# Designing a minibinder against Anopheles odorant-binding protein 2

The target is odorant-binding protein 2 from Anopheles.

Target sequence: MEQFRSECLRETGTTDDQIEQFNSPQSVQASHELRCYMYCMFRLHNVTRPNGELDLIDVYHAIPKQFNSIAMKVLAKCNKSTEPISDACERAYSHHRCWKETEPEHYHLF

Starting binder sequence: DKNTKKIVGILQQIADSLRKAIDNGEDEKETAEEYRAILESVEEKAEDELDKEYFEEFFEGFYGKGNENLEDLLEALLELIRKLMYK

Predicted starting complex, target first:
């Protein structure tokens, strides 16, 4: 987790402050850099299918086990974010926004 | 079989989440379709041919018949789990 986080911060130019601001329960705003950070983390965790869609079971296994029951809820409710979006960063953000809107008090961006 | 055991563990977590959705009175049609997507993703991870047959029976028996009742979905899911555990 830490090495992927550091690599994705470096790759996208995202800052720790941007991540902390997004982790506020009331915020859903994300810069383009942060949206690309979200995609970078998906890519390094290898949770995307060849067609660019998320593999929901691979995402489930990437989530820390103490969040298992919350994870099932957000993945079930947000699976319809599979609509084609041309930008991979915007696609990643669409998933994260839906997860955060579903569970604002328990959502955590690493 | 290790793959079957992993599948069962995931399905048990899905069943637990579905129980909570039922208790919360969530919209039946919308919720049934949300869980269909994740259940299809679990089916894709199945390696054993008999497990795949049990998944097909599950999907046809509930979704294939247009059922939207969440208690029926939970019952069908629990029967799928039982078949996988005791095959």

Every structure and binding effect described here is computed, not measured.

## Helix 2, near target A76 and R49

Round 1 changes the binder with E34D, which is predicted to be beneficial for binding. Aspartate lies against target A76 and K77 just as glutamate did, holding the same charge on a shorter side chain, so the contacts don't explain the gain. D34 is carried forward.

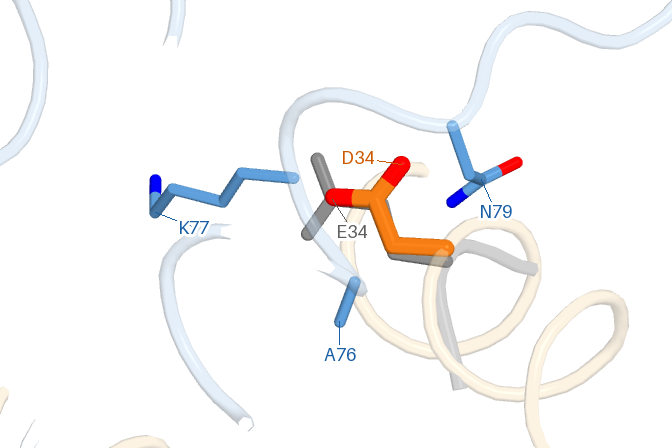
E34D beside target A76, K77 and N79, with the old side chain gray, the new one orange and target residues blue, as in all the close-ups. Here and below, any dashes link polar atoms that lie close in one sampled model; some don't hold up in repeat predictions, and the text doesn't count them.

In round 2, Y35D makes for a far worse predicted binder. The tyrosine rested on target A76, and with aspartate no reliable complex emerges. A small, charged group is probably a poor substitute for a ring against that nonpolar surface.

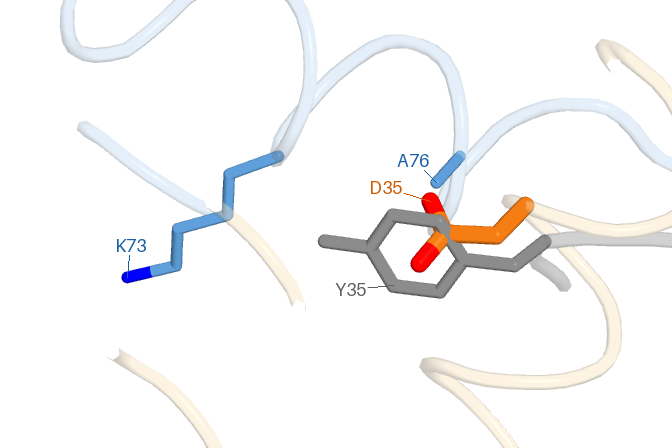
Y35D laid onto the earlier design's pose, with target K73 and A76.

After E44D in round 3, the binder is expected to hold on about as tightly as the best design so far. Either acid forms a salt bridge with target R49, suggesting some latitude in length. E44 stays.

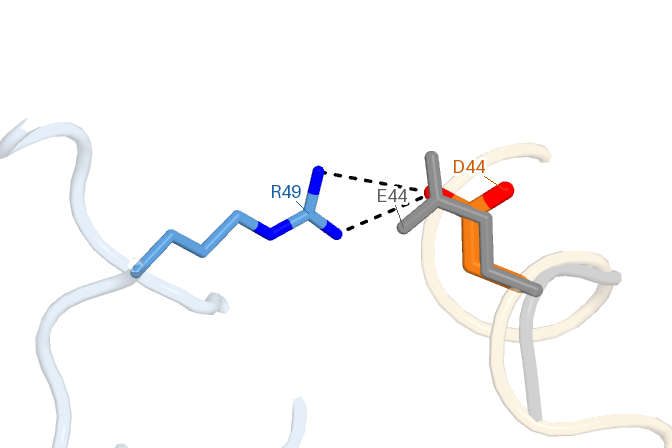
E44D with target R49.

Round 4 brings E26P/S41T, and predicted affinity falls. Proline gives up the binder loop's glancing contact with target K73. Threonine keeps serine's contact with target I57 and adds a hydrogen bond to R49, while binder Q13 trades packing on M72 for a hydrogen bond to Y60. New hydrogen bonds evidently don't guarantee a gain, and the pair is dropped.

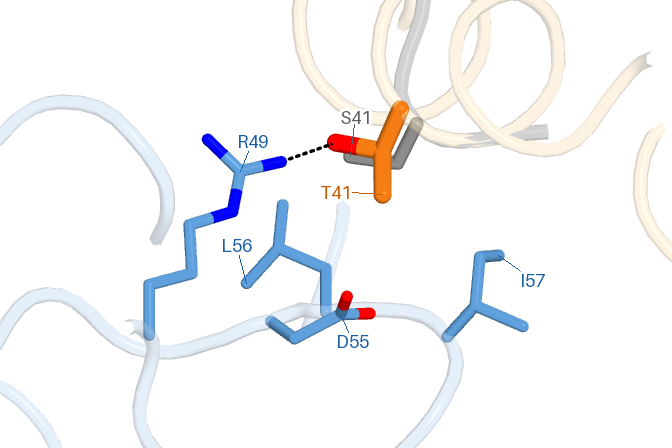
S41T among target R49, D55, L56 and I57.

## The surface around target M72 and I57

Round 5's I14L is strongly detrimental to predicted binding. Isoleucine sat against target M72, whereas the leucine variant cannot be placed on the target with confidence. The two are equally large and similarly hydrophobic, so branching probably matters, either at the interface or within the binder.

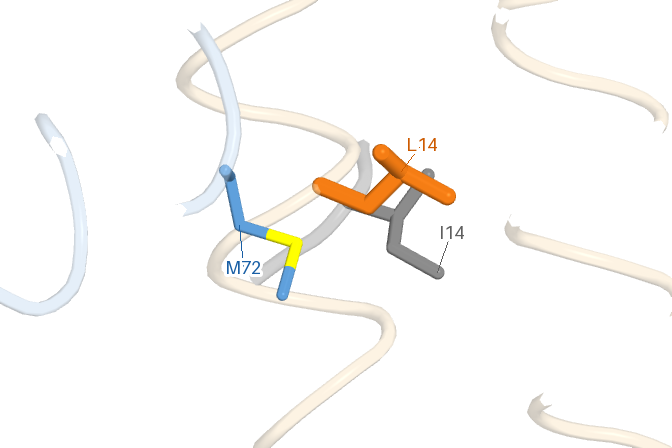
I14L with target M72.

In round 6, I7L/S17A makes for a better binder in the prediction. Neither residue at position 7 touches the target consistently, and alanine only grazes target M72, where serine packed. The contacts offer no explanation, though both new residues favor helices and might steady helix 1. Both are kept.

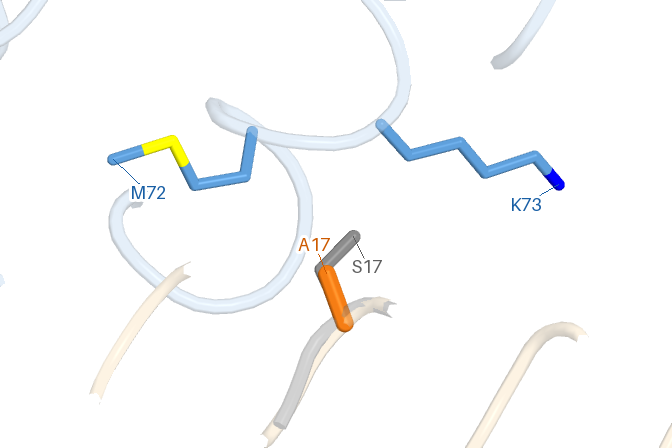
S17A near target M72 and K73.

After T31I/Y35F/S41L in round 7, the modelled binder holds on far more loosely than the best design so far, with no dependable binding position. T31 had no regular target contact, Y35 met target A76, and S41 met I57. Losing the tyrosine hydroxyl or crowding position 41 could be responsible, but the changes can't be separated.

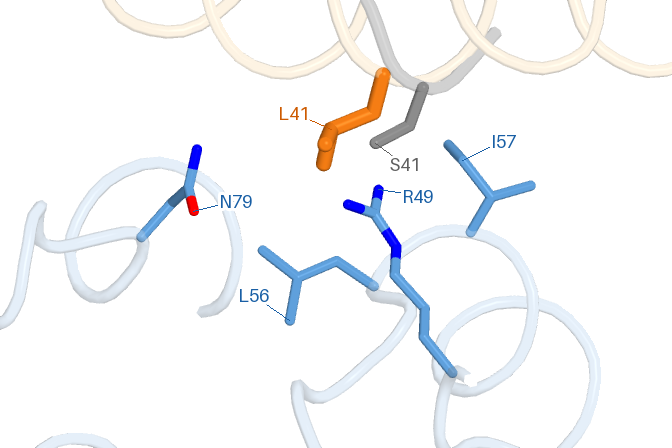
S41L among target R49, L56, I57 and N79.

Round 8 introduces K6Y/V42A, and computed affinity rises. Lysine made no lasting contact, but tyrosine both packs against target H61 and hydrogen-bonds to it. Alanine still meets target I57, as valine did. Binder I10 now reaches Y60, I38 reaches I57, and S41 bonds to D55, while D34 and A37 let go of N79. The ring may add grip while the smaller residue lets the helices settle, and the two go forward together.

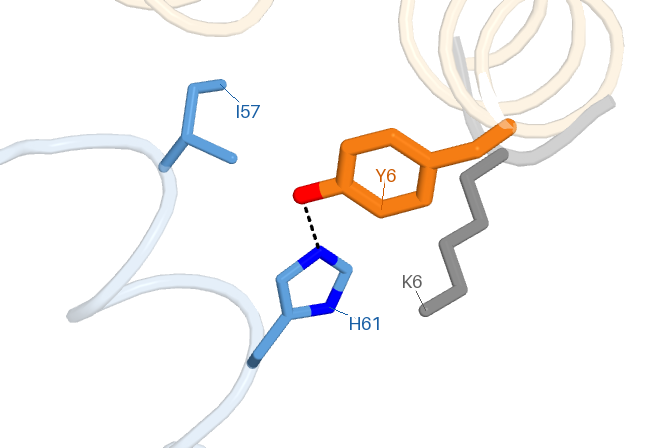
K6Y with target I57 and H61.

## Across both binder helices

For predicted binding, round 9's Q13E/D34N is neutral. Glutamate preserves the hydrogen bond to target Y60 but packs on that ring instead of M72. Asparagine retains the contacts with target A76 and K77, so the charge at 34 may be dispensable, unless the two changes offset each other. Neither is adopted.

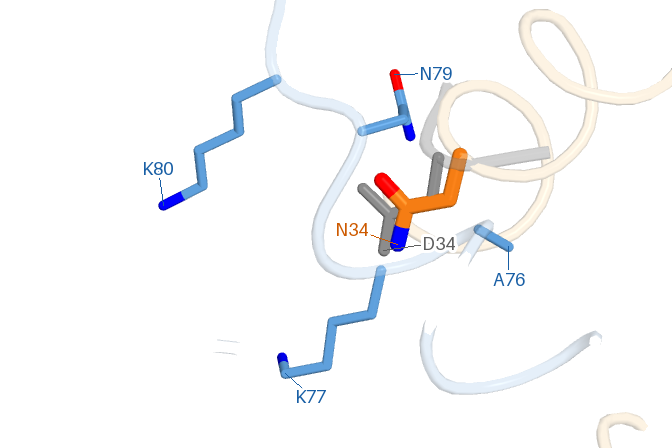
D34N with target A76, K77, N79 and K80.

In round 10, E33D/A42I makes for a much poorer predicted binder. Position 33 has no steady target contact either way, and isoleucine touches target I57 as alanine did. Despite new hydrogen bonds to target S69 and N79, binder I10 loses Y60, Q13 loses M72 and I38 loses L56. Extra bulk at 42 may wedge the surfaces apart, which would fit round 8.

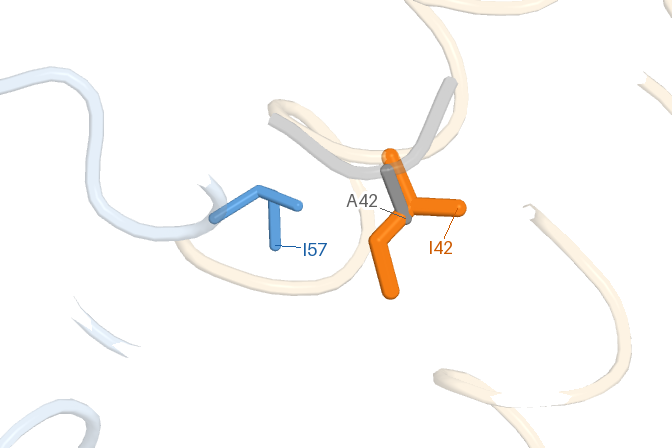
A42I with target I57.

After I10V/D34N/E40Q in round 11, the expected hold is much looser than that of the best design so far. Valine keeps target I57 and H61 but falls short of Y60. N34 adds a backbone hydrogen bond to N79, position 40 remains without regular contact, and binder S41 loses its bond to D55. Since D34N was tolerated in round 9, suspicion leans toward I10V, without clearing E40Q.

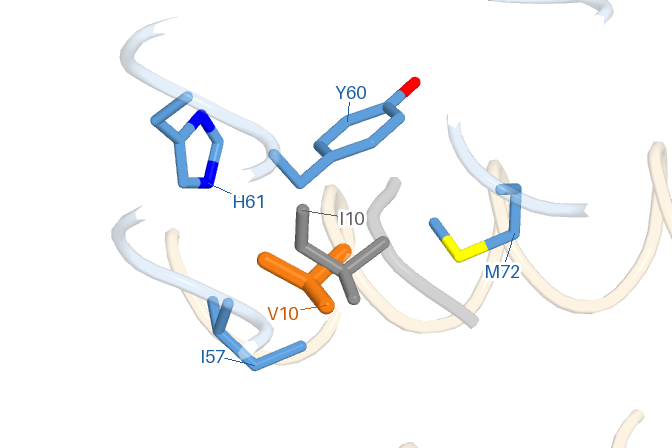
I10V among target I57, Y60, H61 and M72.

Round 12 makes the changes I10E/A17E/I38T, and predicted affinity drops steeply, leaving no credible complex. I10 had lain against target I57, Y60 and H61, A17 had brushed M72 and K73, and I38 had nestled among L56, I57, M72 and L75. Polar replacements at 10 and 38 plausibly spoil this largely hydrophobic contact.

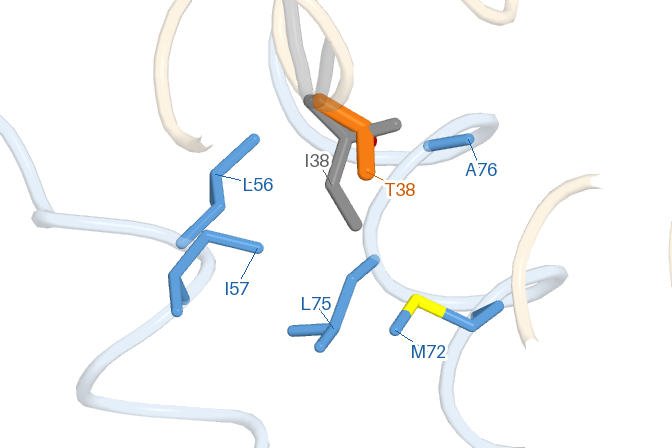
I38T laid onto the earlier design's pose, with target L56, I57, M72, L75 and A76.

Round 13's I14A/I38Y/K45H is highly detrimental in the prediction, and again the binder's placement is uncertain. Alanine offers target M72 less surface, tyrosine may be too bulky for the site I38 filled, and mostly uncharged histidine is unlikely to replace lysine's salt bridges to target D55 and D58. Any of these could account for the loss.

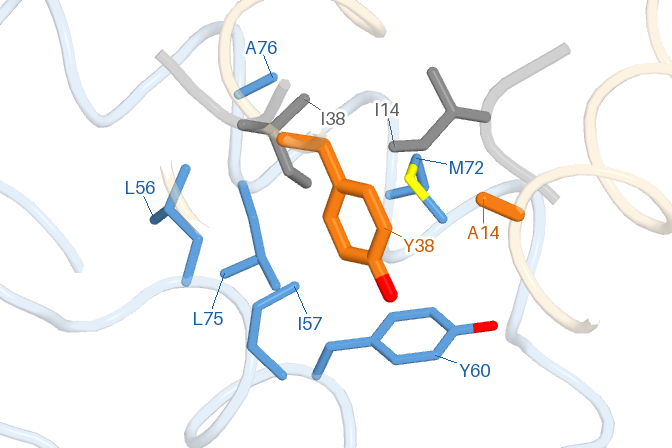
I38Y and I14A with target L56, I57, Y60, M72, L75 and A76.

## The edges near target R49 and H61

In round 14, E30Q/E44K makes for a far weaker modelled binder. Position 30 has no consistent target contact before or after. E44 had a salt bridge with target R49, albeit close to the like-charged D55, whereas lysine merely lies against R49, positive beside positive. Helix 1 also loses packing on target H61, Y60 and M72. Charge reversal is the likelier cause, given that aspartate was tolerated here.

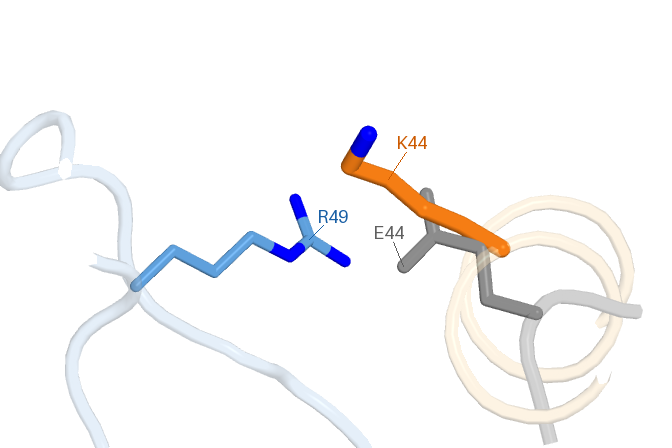
E44K with target R49.

After I10P/A17Q/E26R in round 15, the binder is predicted to hold on more tightly than the best design so far. Proline preserves contact with target I57, Y60 and H61. Glutamine packs on M72, which alanine only brushed, and hydrogen-bonds to the side chain and backbone of S69. R26 loses the faint touch on K73. Binder Y6 now bonds to D58, meets I57 and switches to a backbone hydrogen bond with H61, while Q13 loses its bond to Y60. Proline usually strains a helix, so it may be reshaping this one usefully or simply be offset by Q17. All three are kept.

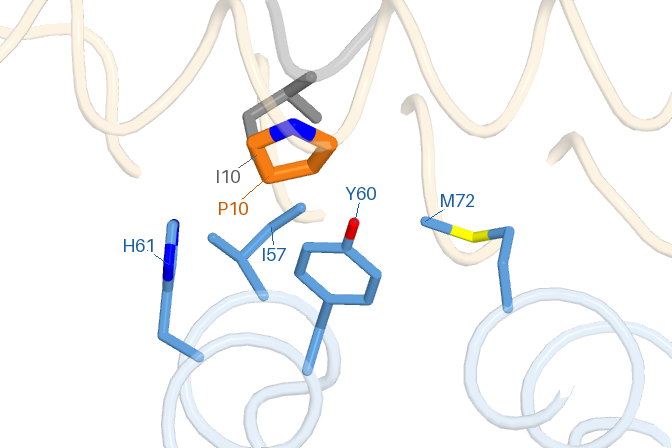
I10P among target I57, Y60, H61 and M72.

Round 16 applies Y6Q/E30Q, and computed affinity falls sharply, with no convincing bound arrangement. Glutamine can hydrogen-bond but lacks the ring that lay against target I57 and H61 and presented a hydroxyl to D58. That is the probable cause, although E30Q, at a position without steady contact, was also present in round 14's loss.

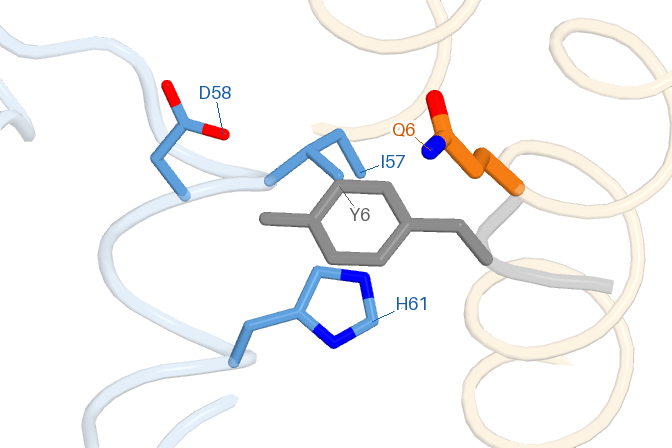
Y6Q with target I57, D58 and H61.

## The whole interface

The best design overall comes from round 15. It carries K6Y/I7L/I10P/S17Q/E26R/E34D/V42A, has a confidently modelled interface, and is predicted to bind far better than the start.

Final binder sequence: DKNTKYLVGPLQQIADQLRKAIDNGRDEKETAEDYRAILESAEEKAEDELDKEYFEEFFEGFYGKGNENLEDLLEALLELIRKLMYK

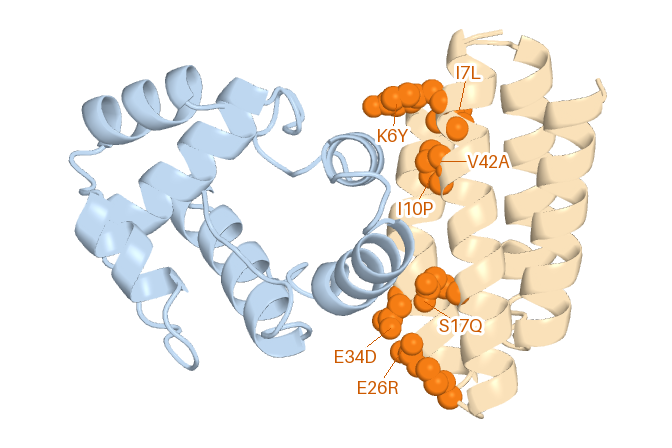
The final complex, target pale blue and binder pale orange, with side chains that differ from the start as orange spheres.

The predictions favor a closely fitted hydrophobic center. Binder I14 meets target M72, Y35 covers M72 and A76, and I38 sits among L56, M72, L75 and A76. Single changes support I14 and Y35 directly. From changes made in groups, the predictions also favor a small residue at 42 against I57, tyrosine at 6 beside H61, and a nonpolar residue at 10 that reaches Y60, as proline and isoleucine can.

Around that center, they favor polar partners: Q17 for target S69, a small S41 for R49 and D55, an acid at 44 for R49, and K45 for D55 and D58. At 34, aspartate does better than glutamate.

The predictions argue against charged or small polar residues in the hydrophobic contacts, extra bulk at 38, 41 or 42, and a positive charge facing R49. Even a swap as mild as leucine for I14 can undo the modelled fit.